The target is a DUF222 domain-containing protein from Mycobacteriaceae, possibly a single domain of it: MELPQYPQPIEVASNDRSITVGVNAWGQPTGVQLTEDARRLAGAELAARIKALYEIAKTAALAVHNVEHHRETKTWMPSWPTANHVETLLRGLTF

The starting binder is a nanobody of 126 residues: EVQLVESGGGLVQPGGSLRLSCAASGRFFNLYSLAWYRQAPGKGRELVAGILPDDDTIYADSVKGRFTISRDNAKNTLYLQMNSLRPEDTAVYYCAALAGVQSPDEDEFNNNVNYWGQGTLVTVSS

A model of the two together, with the target as the first chain:
């Protein structure tokens, strides 16, 4: 049985799970959850980490849209992300 | 980030069948292209079959009509159903995940592998 692939809300957690961000199917923010460890970070560091996780979540949500576009048309929207963009961001995630 | 573990290899007689599985871990499995490669003794590694995120597929000519690649994104698992096996199919089979493949084209699959599994041995012998 093949399940349809379609845009949907996404949550992304840091590797240590101290920060979790959520986006809707179009990559717009829906929330941030912090553990006690995350609350101990300096404000600038915390903000940078939230931004990095949000960029991953948004990029992944838009990449799902691009896969659906490709399924329907057999072409990629060139200005939208693909798996390679998500992979690059994940490799850069150090927390 | 993605870890791949193959299973299902073994010894089989010519004309027999095997089903290989590749269990994947990691995030965003549904966005990767996936593939099976094989390497026979003394030979280079070659693409056997590939599958894109939208389920488009490519097969090596030597396996068309005999092998079927499929994926189950809910279980993070890639499969290769191998039927009508021949001694020439004897090889170590590797699972792979690829972020850079955008079409069902052999050159793209051969130049864009991000993650490899450890391999599972398939021996076809009477």
């Amino acid at each position: 049985m093949e399940l349809p692939q379609y845009p949907q809300p996404i949550e992304v957690a840091s590797n240590d799970r101290s920060i979790t961000v959520g986006v809707n199917a179009w990559g717009q923010p829906t929330g941030v959850q912090l553990t006690e460890d995350a609350r101990r970070l300096a404000g600038a560091e915390l903000a940078a980490r939230i931004k990095a996780l949000y960029e991953i979540a948004k990029t992944a949500a838009l990449a799902v849209h691009n896969v659906e576009h490709h399924r329907e048309t057999k072409t990629w929207m060139p200005s939208w992300p693909t798996a390679n963009h998500v992979e690059t961001l994940l490799r850069g995630l150090t927390f | 980030e993605v870890q791949l573990v193959e299973s299902g290899g073994g010894l089989v007689q010519p004309g027999g069948s095997l089903r290989l599985s590749c269990a994947a871990s990691g995030r965003f499995f549904n966005l990767y292209s996936l593939a099976w490669y094989r390497q026979a003794p003394g030979k280079g590694r070659e693409l056997v079959a590939g599958i894109l995120p939208d389920d488009d597929t490519i097969y090596a000519d030597s396996v068309k009509g005999r092998f079927t690649i499929s994926r189950d994104n809910a279980k993070n698992t890639l499969y290769l159903q191998m039927n009508s096996l021949r001694p020439e199919d004897t090889a170590v089979y590797y699972c792979a995940a690829l972020a850079g493949v955008q079409s069902p084209d052999e050159d793209e699959f051969n130049n864009n592998v991000n993650y490899w599994g450890q391999g599972t041995l398939v021996t076809v012998s009477s």

The site centers on the target's helical residues from Ala60 to Arg71 and from Ala83 to Arg91, together with the strand from Ile10 to Ala13 and nearby loops. The binder's CDR1 covers a largely hydrophobic patch, CDR2 faces target His70, Arg71 and Lys74, and CDR3 meets target Trp76, Asn84 and Glu87. Numbering runs sequentially along each chain, without an antibody scheme. All structures and outcomes here are computed, and none has been measured.

The first trial makes the substitution Asp56Leu in CDR2, where the aspartate forms a salt bridge with target Lys74. The variant ranks better than the start and becomes the running best. Leucine only grazes target His70 and Lys74, and binder Asp54 loses its own bridge to Lys74. The contacts do not explain the gain, though exposed salt bridges often contribute little because water competes for both partners.

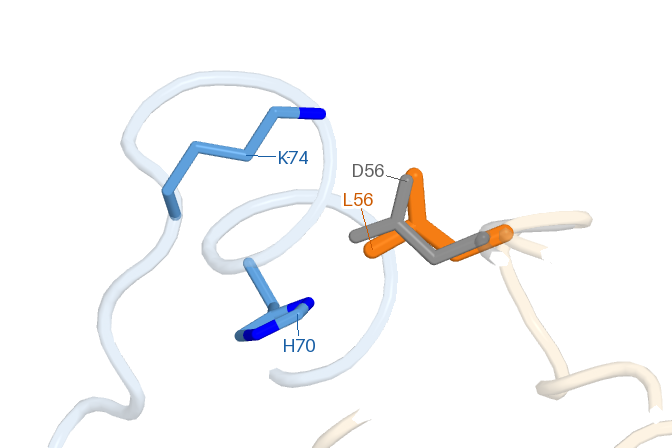
Asp56Leu beside target His70 and Lys74, with the old side chain gray, the new one orange and target residues blue. Each close-up shows one of several predicted models, with close polar atoms joined by dashes; the text counts only contacts that most of the models share.

Pro53Asp replaces a CDR2 proline that rests against target Val67. This is computed to be strongly unfavorable, and proline stays. The aspartate touches target Val67 and Trp76 and hydrogen-bonds to His70 and, through its backbone, Arg71. However, the binder shifts, and CDR1 loses contacts with target Asn15, Ile56 and Val86. Proline's rigidity may help hold the wider interface in register.

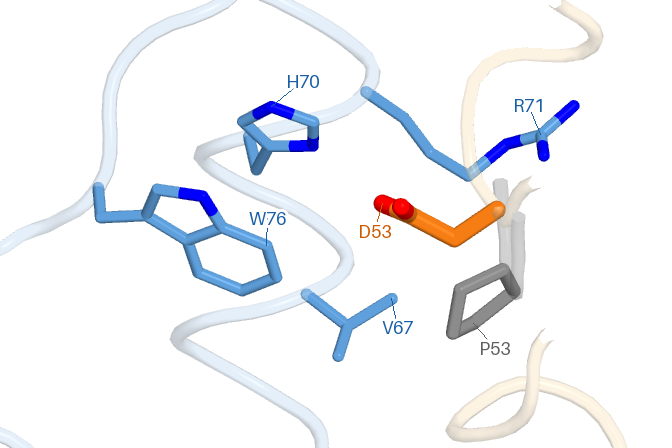
Pro53Asp with target Val67, His70, Arg71 and Trp76.

The next trial pairs Leu31Val with Leu56Thr. In CDR1, Leu31 nestles among target Ala60, Ala63, Val64 and Val86, while binder Leu56 only brushes target His70 and Lys74. The pair ranks far worse than the running best, and the binder can no longer be placed reliably. Valine may be too short for the hydrophobic patch, but the two effects cannot be separated.

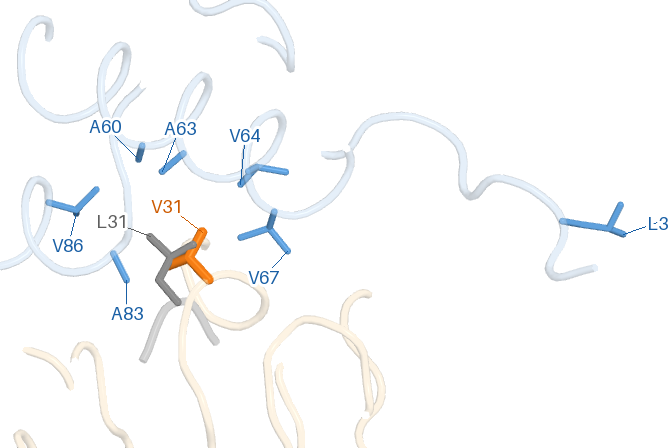
Leu31Val among target Ala60, Ala63, Val64 and Val86.

Leu31Ser alone changes the same leucine in its alanine and valine surroundings. It is computed to be highly unfavorable, with no dependable bound arrangement. A small polar side chain probably leaves this nonpolar surface poorly covered. Leu31 is kept.

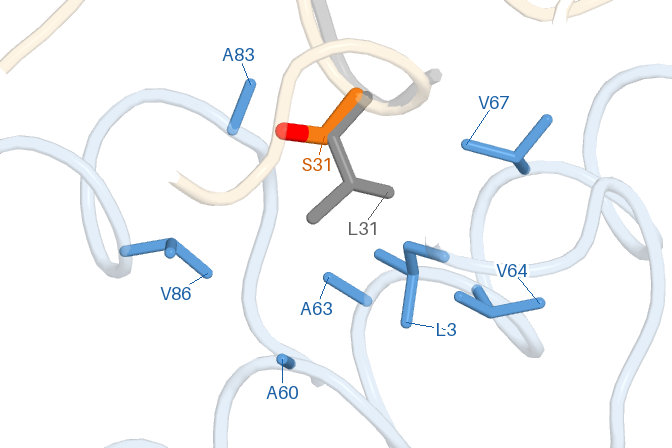
Leu31Ser laid onto the earlier design's pose, near target Ala60, Ala63, Val64 and Val86.

Asn30Phe and Asp55Asn come together. Asn30, in CDR1, touches target Leu3 and hydrogen-bonds to the backbone of target Pro4, while Asp55, in CDR2, by now lies only loosely against target Gln5 and Arg71. The design ranks better, and both substitutions are carried forward. Phe30 settles against target Tyr6, Pro7 and Val64, whereas Asn55 has no lasting partner. The new aromatic packing is a plausible cause, although this trial does not isolate it.

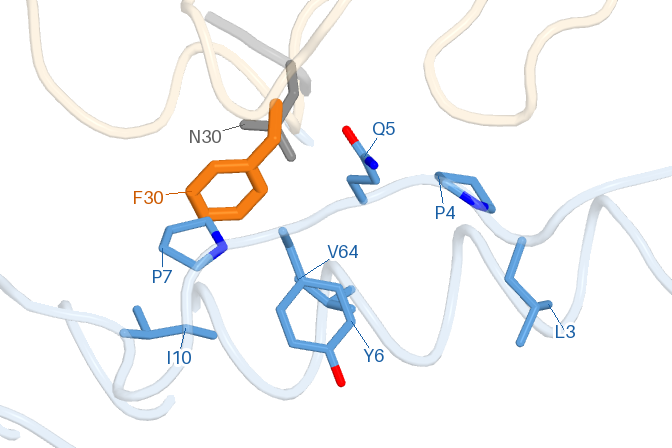
Asn30Phe with target Leu3, Pro4, Tyr6, Pro7 and Val64.

Phe28Tyr and Phe30Ser alter two CDR1 rings at once. Phe28 lies against target Ile10, Val12, Ile56, Ala60, Val86 and Leu90, and Phe30 against target Tyr6, Pro7 and Val64. Compared with the running best, the result ranks far worse and yields no trustworthy complex. Burying a hydroxyl at position 28, removing the ring at 30, or both could be responsible.

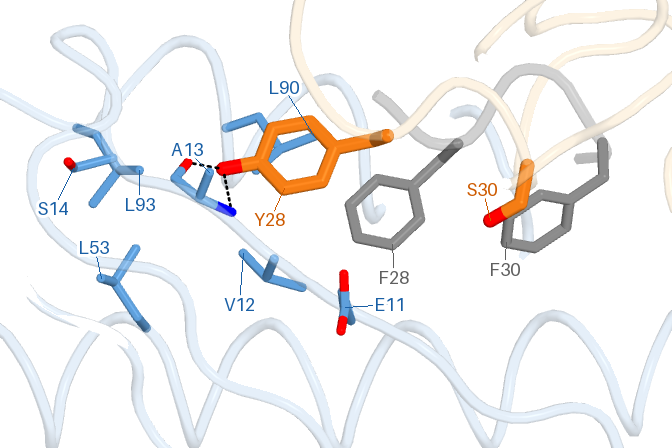
Phe28Tyr and Phe30Ser, with target residues including Val12, Ala13 and Leu90.

Phe28Leu puts a smaller, aliphatic side chain in the same hydrophobic cluster between the target's strand and helices. The substitution is computed to be favorable and joins the running best. Leu28 touches just Val12 and Ala60 on the target. Elsewhere, binder Arg27 gains packing against target Ala13, and binder Leu31 loses target Ala83. Leucine may let the loop sit more comfortably against the strand, so a broader footprint need not mean a better fit.

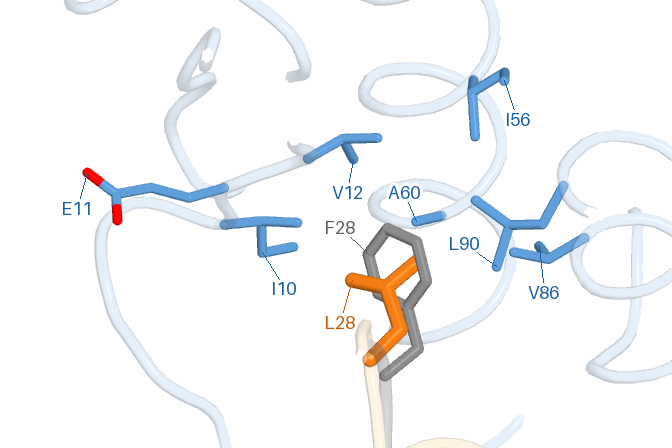
Phe28Leu among target Ile10, Val12, Ile56, Ala60, Val86 and Leu90.

In CDR3, Tyr115Arg replaces a tyrosine that both leans on target Glu87 and hydrogen-bonds to it. The variant ranks far worse. Although arginine might seem a natural partner for glutamate, it ends up near target Arg91, and the binder's framework Asn73 also loses its packing with target Gln5. Charge repulsion probably compounds the loss of the tyrosine's contacts.

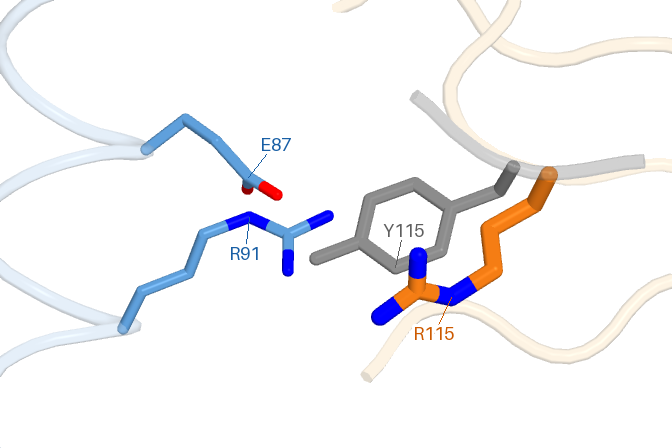
Tyr115Arg beside target Glu87 and Arg91.

Another trial combines Leu31Phe with Asn114Leu. Leu31 occupies the patch formed by target Ala60, Ala63, Val64 and Val86, and Asn114, in CDR3, skims target Glu87. The combination is computed to be strongly unfavorable, leaving the binder's position uncertain. The ring may be too bulky for the space leucine fills, though Asn114Leu could contribute.

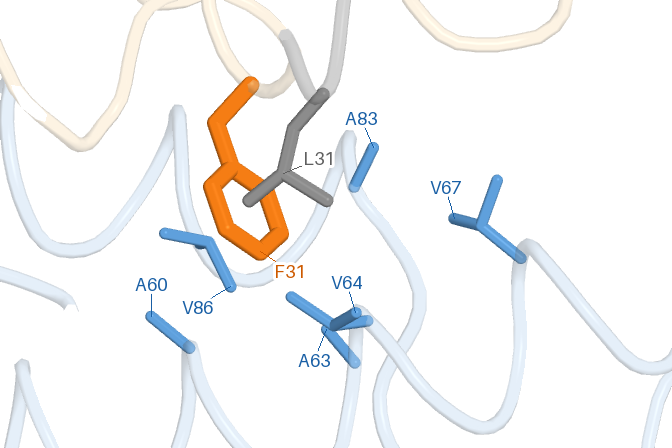
Leu31Phe with target Ala60, Ala63, Val64 and Val86.

Phe30Leu exchanges the ring that now contacts target Tyr6, Pro7, Ile10 and Val64 for a branched chain. This ranks worse, so phenylalanine remains. Leucine keeps target Tyr6 and Val64 but misses Pro7 and Ile10, and binder Asn73 loses its hydrogen bond and packing with target Gln5. The same exchange that helps at position 28 seems to remove useful reach here.

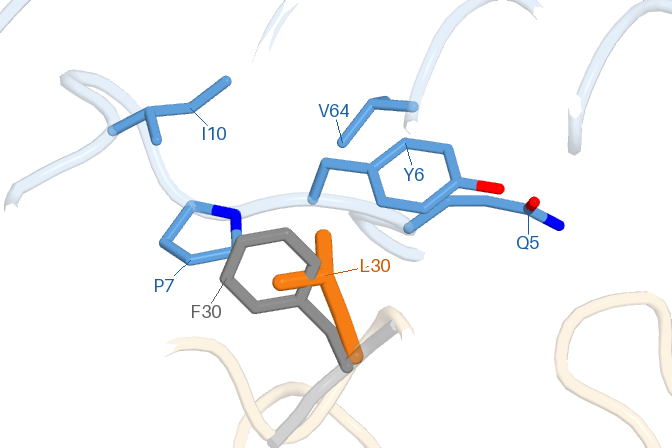
Phe30Leu with target Gln5, Tyr6, Pro7, Ile10 and Val64.

Back in CDR2, Asp54Arg accompanies Asn55Leu. Asp54 hydrogen-bonds to target His70 and lies against target Arg71, while Asn55 makes no persistent contact. The design ranks far worse, and no clear binding mode emerges. Placing a positive charge beside target Arg71 is a likely problem, but the leucine's share is unknown.

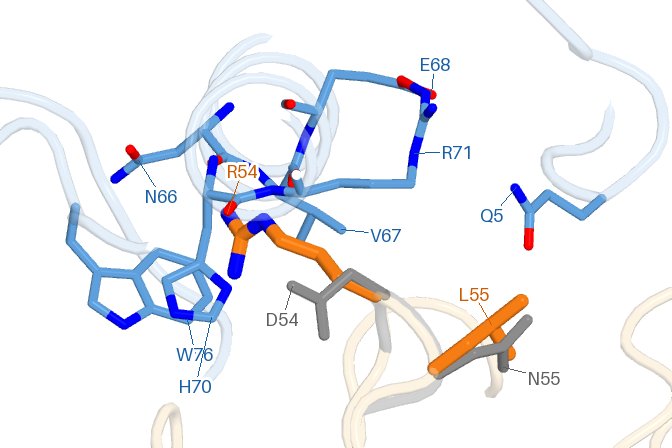
Asp54Arg and Asn55Leu laid onto the earlier design's pose, near target Val67, His70 and Arg71.

Leu31Phe appears again, this time with Gly100Glu. Leu31 sits on the helical patch around target Ala63, and Gly100, in CDR3, makes glancing contact with target Asn84. Together they are computed to be very unfavorable, and the complex cannot be modelled with confidence. The repeated result strengthens the suspicion that phenylalanine crowds position 31, although neither trial tests it alone.

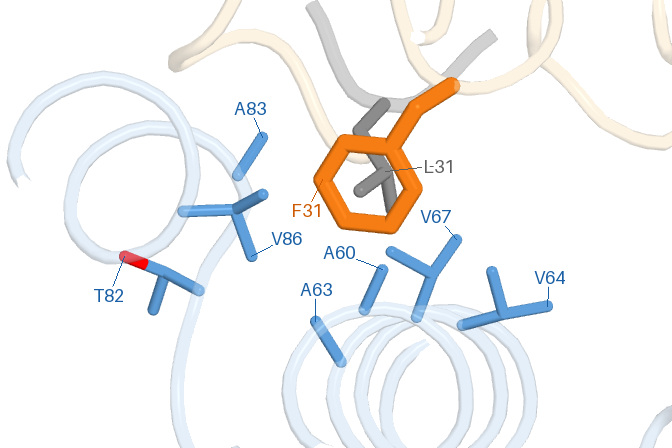
Leu31Phe near target Ala63, Val64, Thr82, Ala83 and Val86.

Arg27Thr changes a CDR1 arginine that hydrogen-bonds to target Asn15 and the backbone of Ala13, while lying along target Ala13 and Leu90. It ranks worse than the running best. Threonine touches target Glu11 instead, and binder Asn73 no longer rests on target Gln5. The short side chain apparently cannot reach arginine's hydrogen-bond partners.

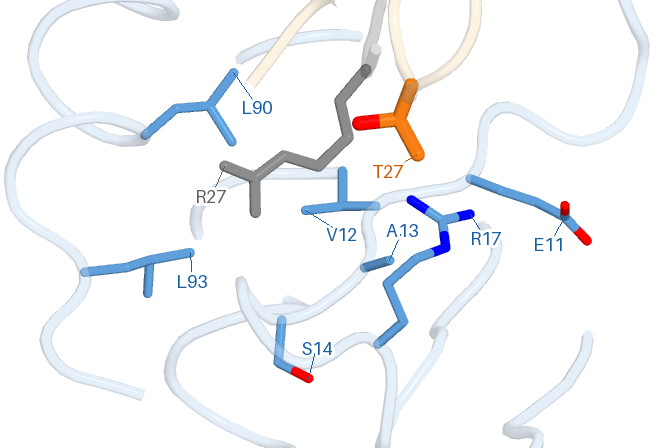
Arg27Thr with target Glu11, Ala13 and Leu90.

Ala99Tyr enlarges a CDR3 residue that fits against target Ala83 and Glu87 and shares a backbone-to-backbone hydrogen bond with target Asn84. The substitution is computed to be unfavorable. Tyrosine retains those contacts, adds packing with target Asn84 and hydrogen-bonds to target Arg91, but binder Tyr32 and Tyr115 both lose their packing against target Glu87. The added ring seems to cost its neighbors more than it contributes.

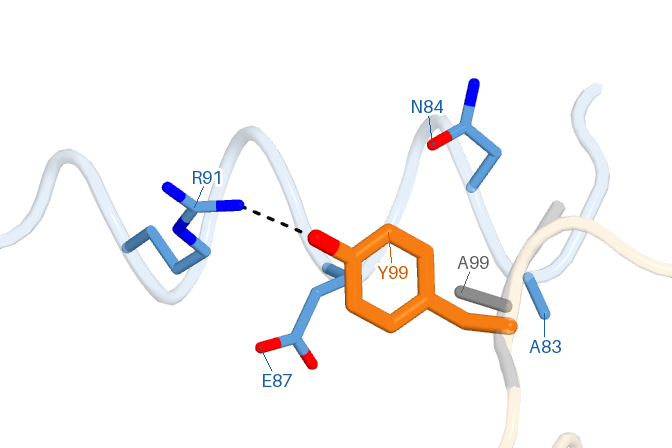
Ala99Tyr with target Ala83, Asn84, Glu87 and Arg91.

Phe30Val and Ala99Arg change both the ring on target Tyr6, Pro7, Ile10 and Val64 and the alanine beside target Ala83, Asn84 and Glu87. This variant ranks far worse and has no reliable placement. Neither substitution is isolated, but the result fits the earlier costs of shrinking position 30 and enlarging position 99.

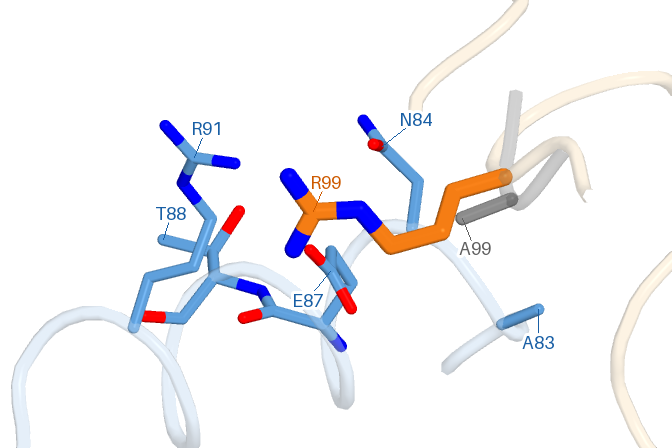
Ala99Arg laid onto the earlier design's pose, near target Ala83, Asn84, Glu87 and Arg91.

Leu28Asp introduces a carboxylate where leucine meets target Val12 and Ala60. It is computed to be strongly unfavorable, and the binder finds no convincing position. Aspartate is branched much like leucine, so the likely penalty is stripping water from a charge in nonpolar surroundings.

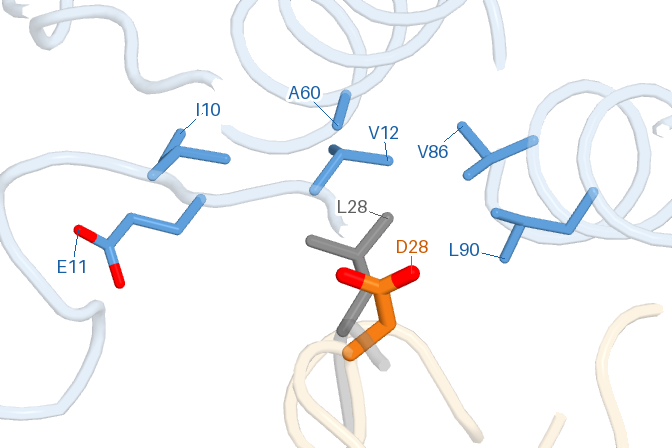
Leu28Asp laid onto the earlier design's pose, near target Ile10, Val12 and Ala60.

Phe30Tyr comes with Leu31Ile. Phe30 covers target Tyr6, Pro7, Ile10 and Val64, and Leu31 covers target Ala60, Ala63, Val64 and Val86. The pair ranks far worse. Tyrosine preserves the ring's contacts, whereas isoleucine touches target Ala83 and Val86 and gives up Ala60, Ala63 and Val64. Binder Asn73 also loses packing with target Gln5. This suggests that branching close to the backbone suits position 31 poorly, though the new hydroxyl may also matter.

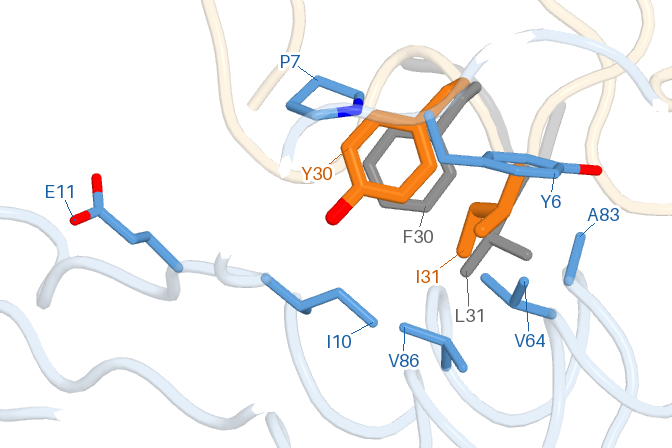
Phe30Tyr and Leu31Ile with target Tyr6, Pro7, Ile10, Val64, Ala83 and Val86.

Arg27Ser shortens the arginine that reaches target Ala13, Asn15 and Leu90. The design ranks worse, and arginine stays. Serine makes only faint contact with target Glu11, Val12 and Ala13. As with threonine, a hydroxyl on a short side chain seems unable to replace arginine's long reach.

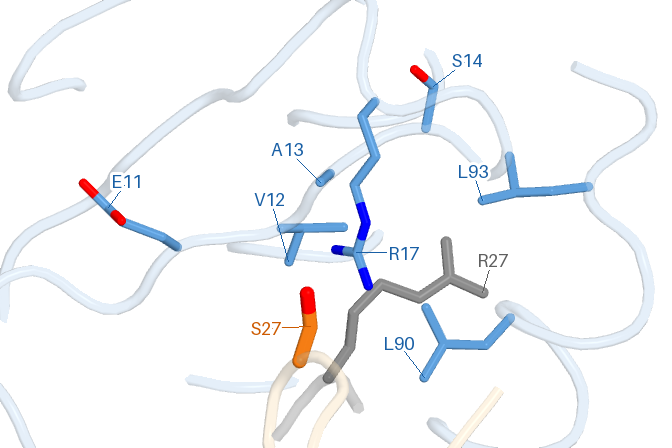
Arg27Ser with target Glu11, Val12, Ala13 and Leu90.

The best design overall carries Phe28Leu, Asn30Phe, Asp55Asn and Asp56Leu. It ranks far better than the start, and its interface is predicted with confidence. Its sequence is: EVQLVESGGGLVQPGGSLRLSCAASGRLFFLYSLAWYRQAPGKGRELVAGILPDNLTIYADSVKGRFTISRDNAKNTLYLQMNSLRPEDTAVYYCAALAGVQSPDEDEFNNNVNYWGQGTLVTVSS

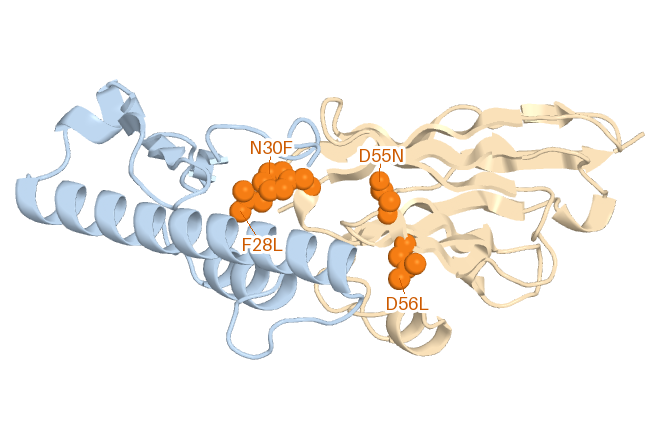
The whole final complex, with the target pale blue, the binder pale orange and side chains that differ from the start as orange spheres.

Against this target, the predictions favor a CDR1 with hydrophobic side chains of particular shapes: leucine at 28 against target Val12 and Ala60, phenylalanine at 30 against target Tyr6, Pro7, Ile10 and Val64, and leucine at 31 on the helical patch. Around that core they favor a long Arg27 reaching target Ala13 and Asn15, a rigid Pro53 on target Val67, and Asp54 beside target His70 and Arg71. A small Ala99 appears to leave room for binder Tyr32 and Tyr115 to engage target Glu87. Binder Gln102 and Asn73 also contact target Trp76 and Gln5, respectively, but are never varied, and positions 55 and 56 need no negative charge.

The predictions argue against a charge at binder position 28, a smaller side chain at 30, a small polar one at 27 or 31, bulk at 99, and a positive charge near target Arg91. On the less direct evidence of paired substitutions, they also disfavor reshaping Leu31 or placing arginine beside target Arg71.